How does a binder grip a surface where small greasy patches lie among charged and polar side chains? That is the problem posed by this mostly helical site on a YCII-related domain-containing protein. Covering its valines and leucines means approaching acids and lysines that are otherwise comfortable in water.

The target sequence: MFLVILRYQKSMEEVEKYLDDHVVFLEKYYSLNKFICSGRQNPRTGGIILSCGKDKEEINSIIKEDPFYKKDIAKYEIIEFIPTKYKDGFEEFI

The starting minibinder, 77 residues long: NVSKEEYLRNFLEFMQRLERRIKTASPEEARRIKRIAYKFFREVEEYFRANAPGTPEARRYFEAGARVVARILRSKR

Predicted complex (target, then binder):
Amino acid sequence: MFLVILRYQKSMEEVEKYLDDHVVFLEKYYSLNKFICSGRQNPRTGGIILSCGKDKEEINSIIKEDPFYKKDIAKYEIIEFIPTKYKDGFEEFI
Amino acid sequence: NVSKEEYLRNFLEFMQRLERRIKTASPEEARRIKRIAYKFFREVEEYFRANAPGTPEARRYFEAGARVVARILRSKR
Repeated sequence: MFLVILRYQKSMEEVEKYLDDHVVFLEKYYSLNKFICSGRQNPRTGGIILSCGKDKEEINSIIKEDPFYKKDIAKYEIIEFIPTKYKDGFEEFI
Repeated sequence: NVSKEEYLRNFLEFMQRLERRIKTASPEEARRIKRIAYKFFREVEEYFRANAPGTPEARRYFEAGARVVARILRSKR
């Protein structure tokens, strides 16, 4: 399972300019069952995506389609982790 | 991997969620909903024409989703 951390590298004006395109990218990968949830950080220095993609290679390929990647709006950190404890019903994502 | 039918079902379901949201949206949010709906529809349309034209279930989901998009874009919001 993958935690993808986005750190904004540009102004909020640049982020907002491409935000709707970023949302379309997110929805594609929600519809492909690759993303579980996503959201902005608090404070809003970036975003976080929780992914059940196959492996790190797939996650890297997905990231390259993100408008925020293409426009250098964010840097991406990928952390793989193994869920060892979780609430009932989370099994569908493992 | 998700099937063609499942991807197009998820497209329909997302568009149905956007249709519910636009009913109570501010004018600015409604404009965003319309932009997102149109852009995602174009991506899914390209996918459908390339990958799914011969599957009746996938066609039904795509066509139902397209009708929802049309209603979103005609919304008075």

The binder's first helix meets target Glu27 and the stretch from Ser31 to Asn33, while its second lies along the target from Asp20 to Lys28. All structures here are computed, and each effect comes from comparing predicted interfaces, with nothing measured. Every variant is made from, and judged against, the best design so far, called the parent sequence.

## Arginine at 53

What happens if we change binder proline 53 to arginine? Predicted binding is about the same. Neither side chain makes a lasting contact from this loop, so the new charge has no evident partner on the target. Binder Ile36 picks up a contact with target Val24, to no clear benefit, and we keep the starting design.

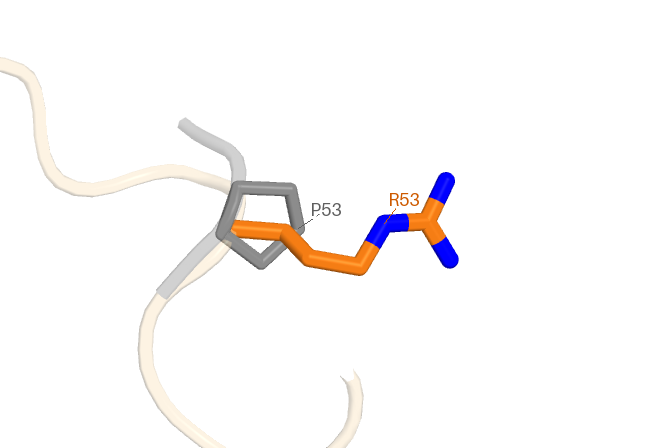
Proline 53 to arginine, with the old side chain gray and the new one orange; target residues, blue in close-ups, are too distant to appear here. Each close-up shows one of several predicted models, with close polar atoms joined by dashes; a bond that most other predictions lack is treated as absent in the text.

## Valine at 36

Does trimming binder isoleucine 36 to valine matter? It leaves predicted binding essentially unchanged. Though one carbon smaller, valine still rests against target Asp20 and Val23 from the second helix, and binder Arg32 now touches Asp20 too. Either branched hydrocarbon seems adequate for this patch. Isoleucine stays.

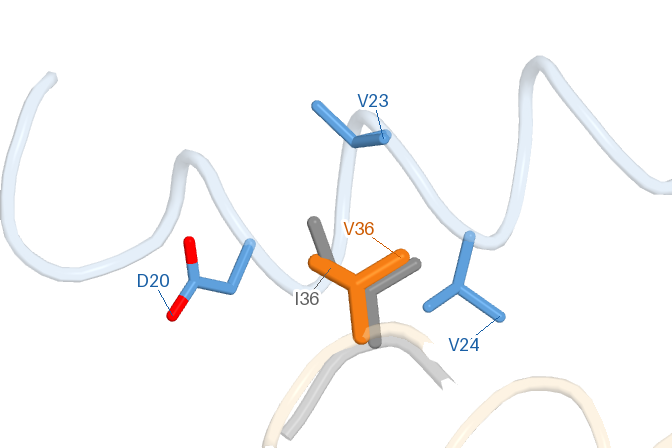
Isoleucine 36 to valine, beside target Asp20, Val23 and Val24.

## Lysine at 53

What about binder proline 53 to lysine? This is expected neither to help nor to hurt. Like arginine, lysine finds no steady partner on the target from this loop. Binder Arg32 gains a contact with target Asp20, but the parent sequence stands.

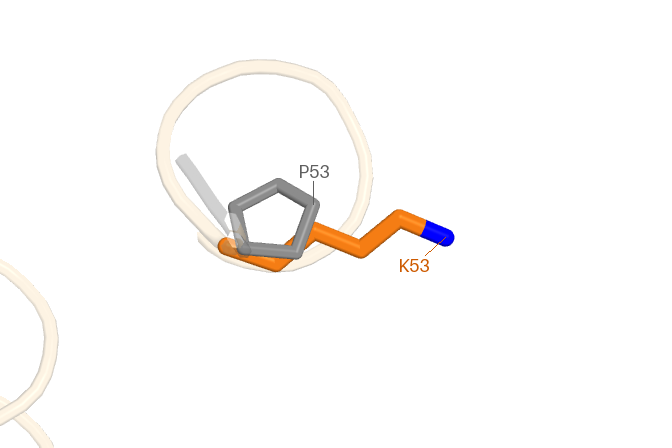
Proline 53 to lysine, with no target residue near enough to draw.

## Serine at 10

In the first helix, what follows from changing binder asparagine 10 to serine? Predicted binding is weaker. Asparagine lies against target Ser31 and forms hydrogen bonds to its backbone and to target Asn33. Serine still touches Ser31 but makes neither bond, probably because its hydroxyl cannot match the reach of the amide. We keep asparagine.

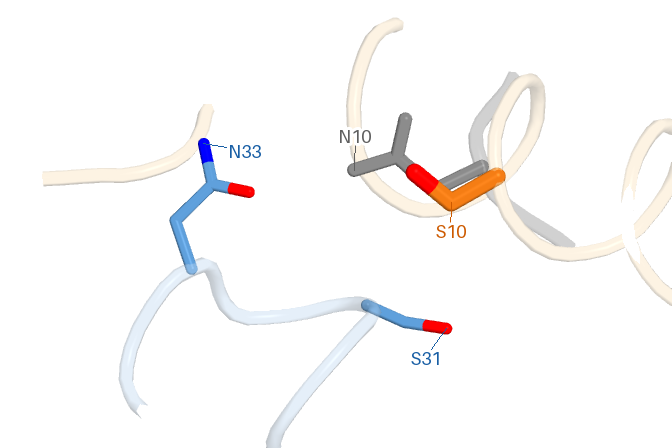
Asparagine 10 to serine, with target Ser31 and Asn33.

## Aspartate at 40

Suppose we change binder phenylalanine 40 to aspartate: which way does it go? The substitution is predicted to weaken binding greatly. The ring extends from the second helix across target Val24, Glu27 and Lys28, whereas the variant cannot be placed on the target with confidence. Losing a broad nonpolar surface and bringing an acid near Glu27 are plausible causes. Phenylalanine remains.

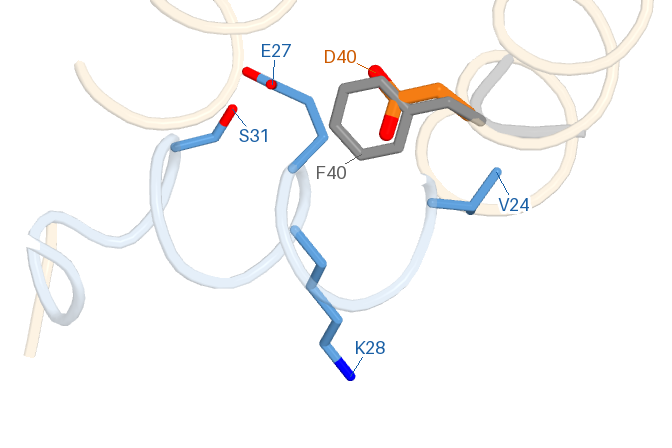
Phenylalanine 40 to aspartate, laid onto the parent sequence's pose beside target Val24, Glu27, Lys28 and Ser31.

## Glutamine at 15

What would you expect from binder methionine 15 to glutamine? Predicted binding is stronger. This first-helix position has no steady contact with the target before or after, so the contacts do not explain the gain. Gln15 becomes part of the parent sequence.

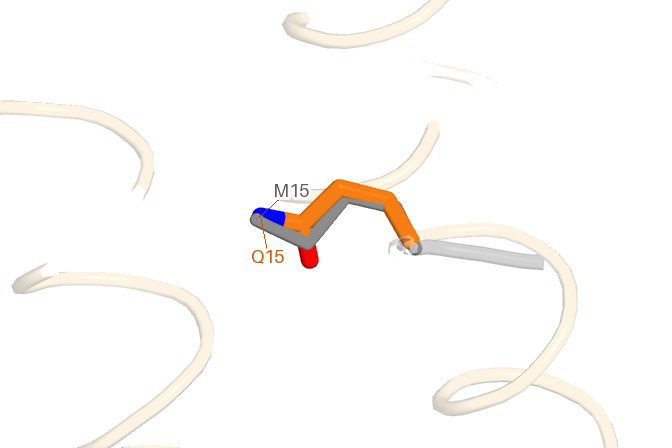
Methionine 15 to glutamine, with no target residue close enough to show.

## Leucine at 10

How does binder asparagine 10 to leucine fare? It is expected to hurt badly. Leucine is close to asparagine in size, but its side chain cannot form the hydrogen bonds to target Ser31 and Asn33, and no reliable bound arrangement emerges. Taken with serine, this suggests that the position needs both reach and polarity. The variant is dropped.

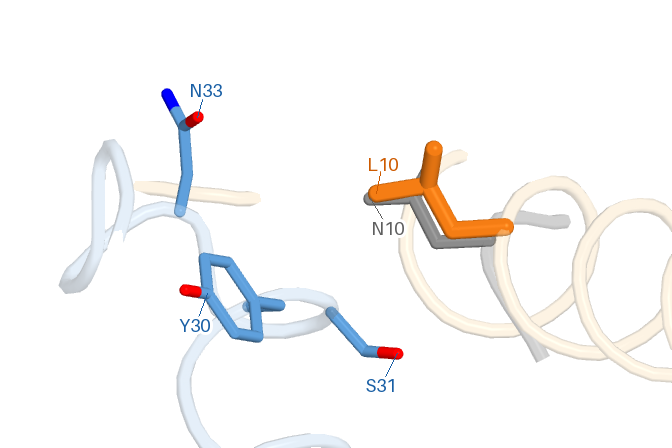
Asparagine 10 to leucine, near target Tyr30, Ser31 and Asn33.

## Leucine at 14

And if we change binder phenylalanine 14 to leucine? Predicted binding is much weaker, so the ring stays. Both residues lean on target Glu27 from the first helix, and the contacts alone do not account for the difference. Perhaps a flat face covers the glutamate's carbon chain better than a branched tip does.

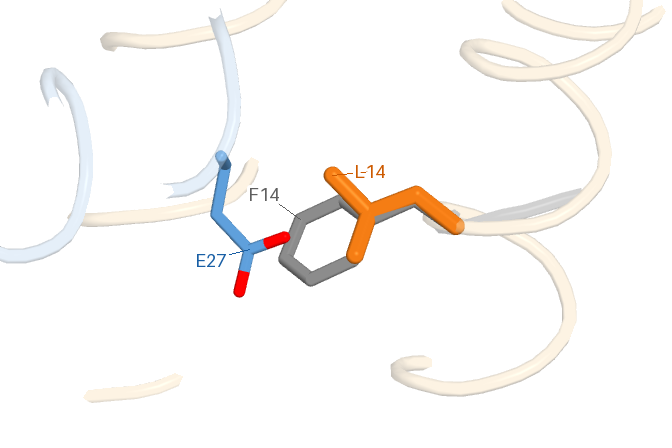
Phenylalanine 14 to leucine, against target Glu27.

## Aspartate at 40, with Gln15

With Gln15 now in the binder, what does phenylalanine 40 to aspartate do? Once more, predicted binding is far weaker. The ring that covered target Val24, Glu27 and Lys28 is gone, and the binder's placement is again uncertain. Whatever glutamine contributes apparently cannot compensate, and the parent sequence is unchanged.

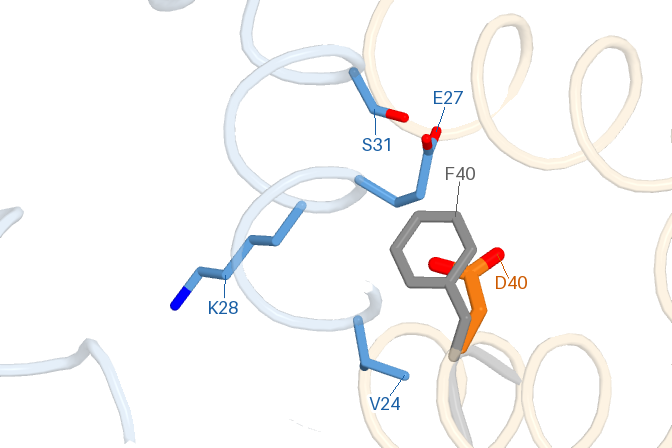
Phenylalanine 40 to aspartate, overlaid on the Gln15 parent sequence's pose with target Val24, Glu27, Lys28 and Ser31.

## Lysine at 14

Is binder phenylalanine 14 to lysine a gain or a loss? It is predicted to weaken binding sharply. Lysine replaces the ring's packing against target Glu27 with a salt bridge, while binder Phe40 loses touch with target Val24. An exposed ion pair competes with water, and this one may not repay the lost packing. Lysine is not kept.

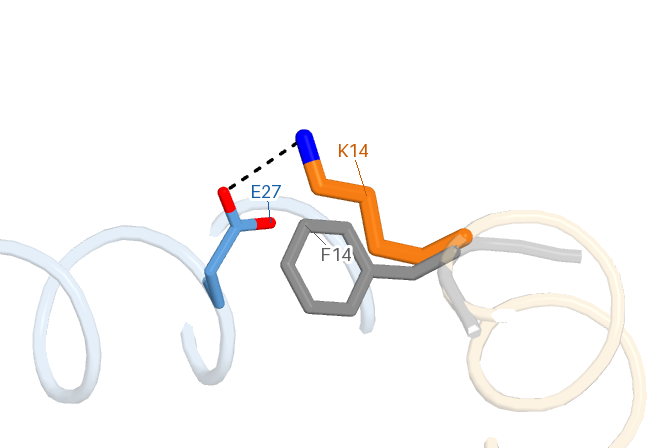
Phenylalanine 14 to lysine, next to target Glu27.

## Tryptophan at 7

What comes of enlarging binder tyrosine 7 to tryptophan? Predicted binding is far weaker. This first-helix residue still lies against target Ser31 and Leu32, and even adds a hydrogen bond to Ser31, so the contacts offer no clear explanation. The larger ring may fit less comfortably. We stay with tyrosine.

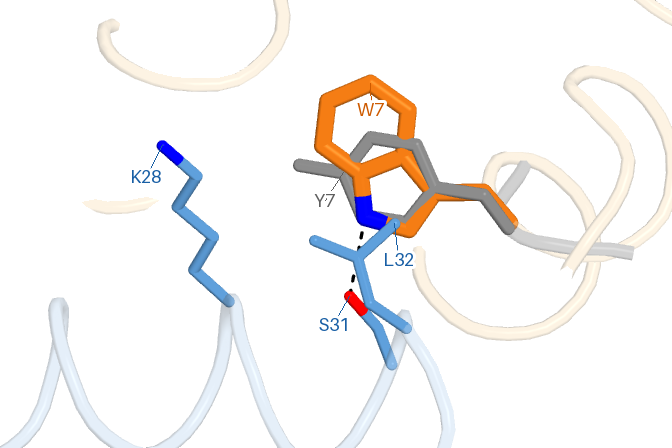
Tyrosine 7 to tryptophan, with target Lys28, Ser31 and Leu32.

## Threonine at 7

What if we go smaller, changing binder tyrosine 7 to threonine? This is expected to hurt as well, though less severely. Threonine keeps the contact with target Ser31 but loses Leu32, and binder Glu43 loses its packing and salt bridge with target Lys28. Tyrosine, which stays, seems to have the size that suits this spot.

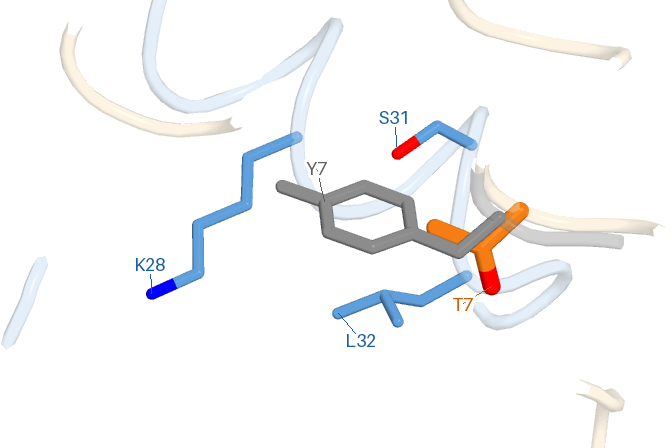
Tyrosine 7 to threonine, beside target Lys28, Ser31 and Leu32.

## Lysine at 36

How does the site respond when we change binder isoleucine 36 to lysine? The substitution is predicted to weaken binding considerably. Lysine retains the contacts with target Asp20 and Val23, reaches Val24 and forms a salt bridge to Asp20, but binder Asn10 loses its hydrogen bond to target Asn33. That loss, or the cost of holding a charge against valines, may outweigh the additions. Isoleucine is retained.

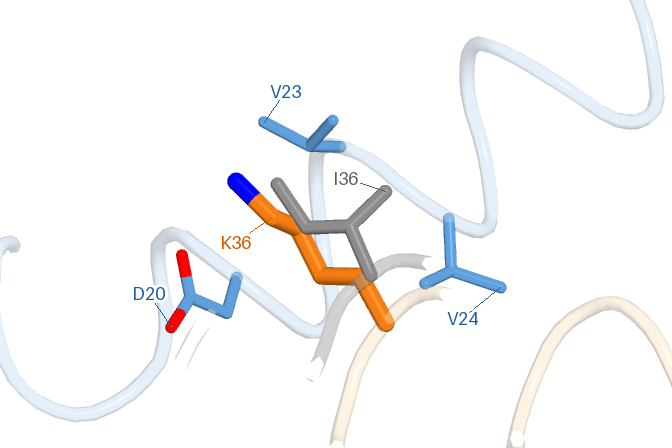
Isoleucine 36 to lysine, among target Asp20, Val23 and Val24.

## Leucine at 39

What is the effect of binder lysine 39 to leucine? Predicted binding holds about level. Leucine gives up this second-helix position's salt bridge with target Asp21 but still covers Val24. Either the bridge is worth little or the greasier side chain makes up for it. The parent sequence keeps lysine.

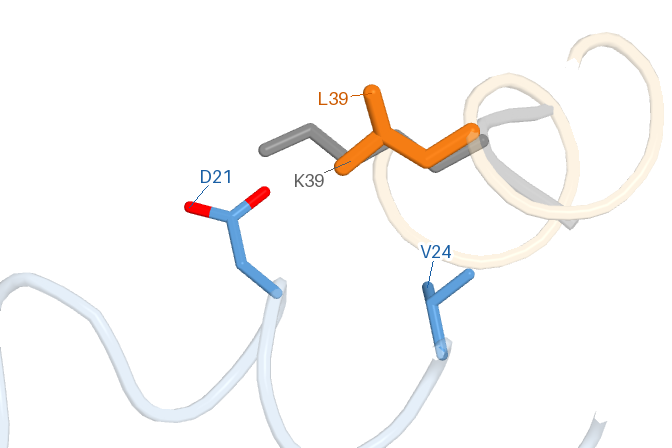
Lysine 39 to leucine, with target Asp21 and Val24.

## Leucine at 40

Where does changing binder phenylalanine 40 to leucine leave us? With much weaker predicted binding. Leucine touches target Val24 but misses Glu27 and Lys28, both of which the ring reaches. Since aspartate also fares poorly, the position appears to want breadth as well as nonpolar character. Phenylalanine stays.

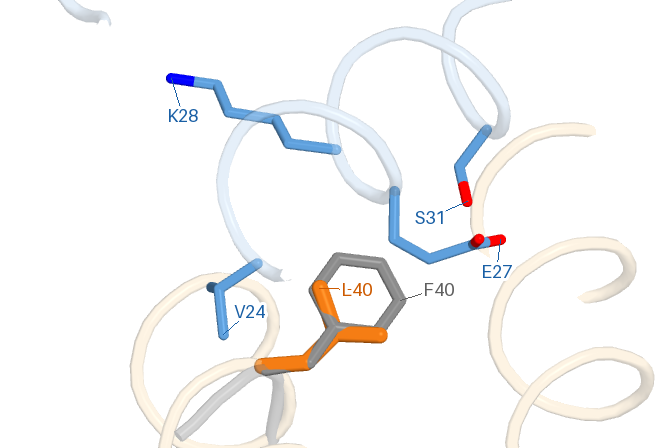
Phenylalanine 40 to leucine, facing target Val24, Glu27, Lys28 and Ser31.

## Valine at 43

One turn along the second helix, what does binder glutamate 43 to valine do? It is predicted to strengthen binding. Glutamate both touches target Lys28 and pairs with its charge, while valine keeps only the packing. A lysine's stem is hydrocarbon, so a small nonpolar neighbor may suit it while costing less to remove from water. Val43 joins Gln15 in the parent sequence.

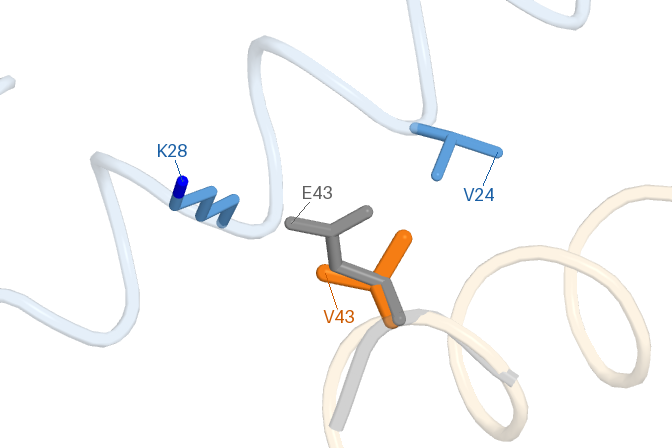
Glutamate 43 to valine, near target Val24 and Lys28.

## Arginine at 14

What is your guess for binder phenylalanine 14 to arginine? Predicted binding is stronger, and Arg14 is carried forward. Where the ring only rested on target Glu27, arginine forms a salt bridge with it and lies against target Tyr30. Elsewhere, binder Arg32 gains a salt bridge to target Glu16, while binder Phe40 loses target Val24 and Lys28, and binder Val43 also parts from Lys28.

Lysine pairs with Glu27 too, so charge alone is an unlikely explanation. Arginine's flat guanidinium group may supply both a charge and something like the face of the ring, although the shifts elsewhere could contribute.

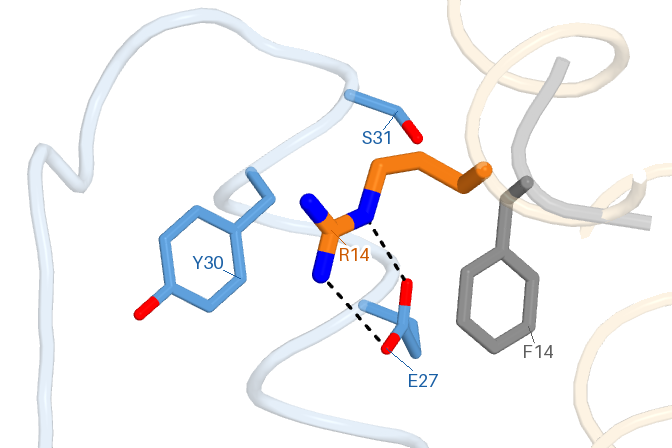
Phenylalanine 14 to arginine, with target Glu27, Tyr30 and Ser31.

## Leucine at 14, from arginine

From here, what happens with binder arginine 14 to leucine? It is expected to hurt greatly. Leucine touches target Glu27 but has neither the salt bridge nor the Tyr30 contact, and binder Arg32 loses its pairing with target Glu16. Binder Phe40 regains target Val24 and Lys28, apparently too little to compensate. Arginine stays.

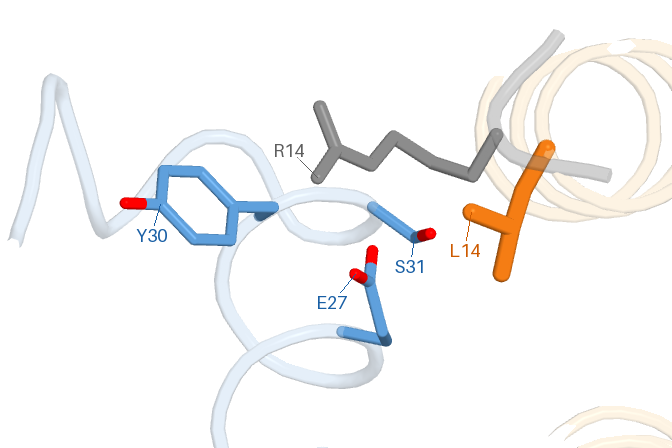
Arginine 14 to leucine, beside target Glu27, Tyr30 and Ser31.

## What this target wants

The best design overall combines methionine 15 to glutamine, glutamate 43 to valine and phenylalanine 14 to arginine. Its predicted binding is far stronger than the starting design's, and its interface is modelled with confidence.

Its sequence: NVSKEEYLRNFLERQQRLERRIKTASPEEARRIKRIAYKFFRVVEEYFRANAPGTPEARRYFEAGARVVARILRSKR

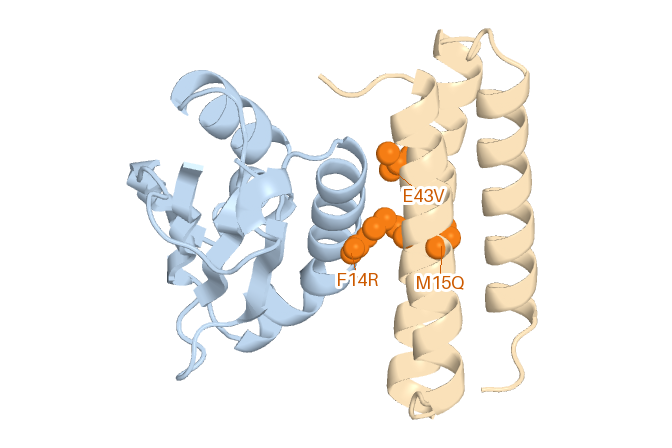
The whole final complex, with the target pale blue, the binder pale orange and side chains that differ from the start as orange spheres.

On the binder's first helix, the predictions favor tyrosine at 7 against target Ser31 and Leu32, asparagine at 10 for hydrogen bonds to Ser31 and Asn33, and arginine at 14 to engage both Glu27 and Tyr30. Glutamine at 15 is favored for no visible reason at the interface.

On the second helix, they favor a branched hydrocarbon at 36 over target Asp20 and Val23, and phenylalanine at 40, which ends up against target Glu27. Valine is preferred to glutamate at 43, though it has no steady target contact in the final complex. Binder Arg32, Arg35 and Lys39 pair with the target's acidic cluster of Glu16, Asp20 and Asp21, but only Lys39 is tested, and leucine does about as well there.

The predictions argue against tryptophan or threonine at 7, losing the amide at 10, leucine or lysine at 14, lysine at 36, and a smaller or acidic residue at 40. They also caution against trusting an added salt bridge or hydrogen bond by itself: on this surface, polar contacts seem to pay when the side chain's shape also fits.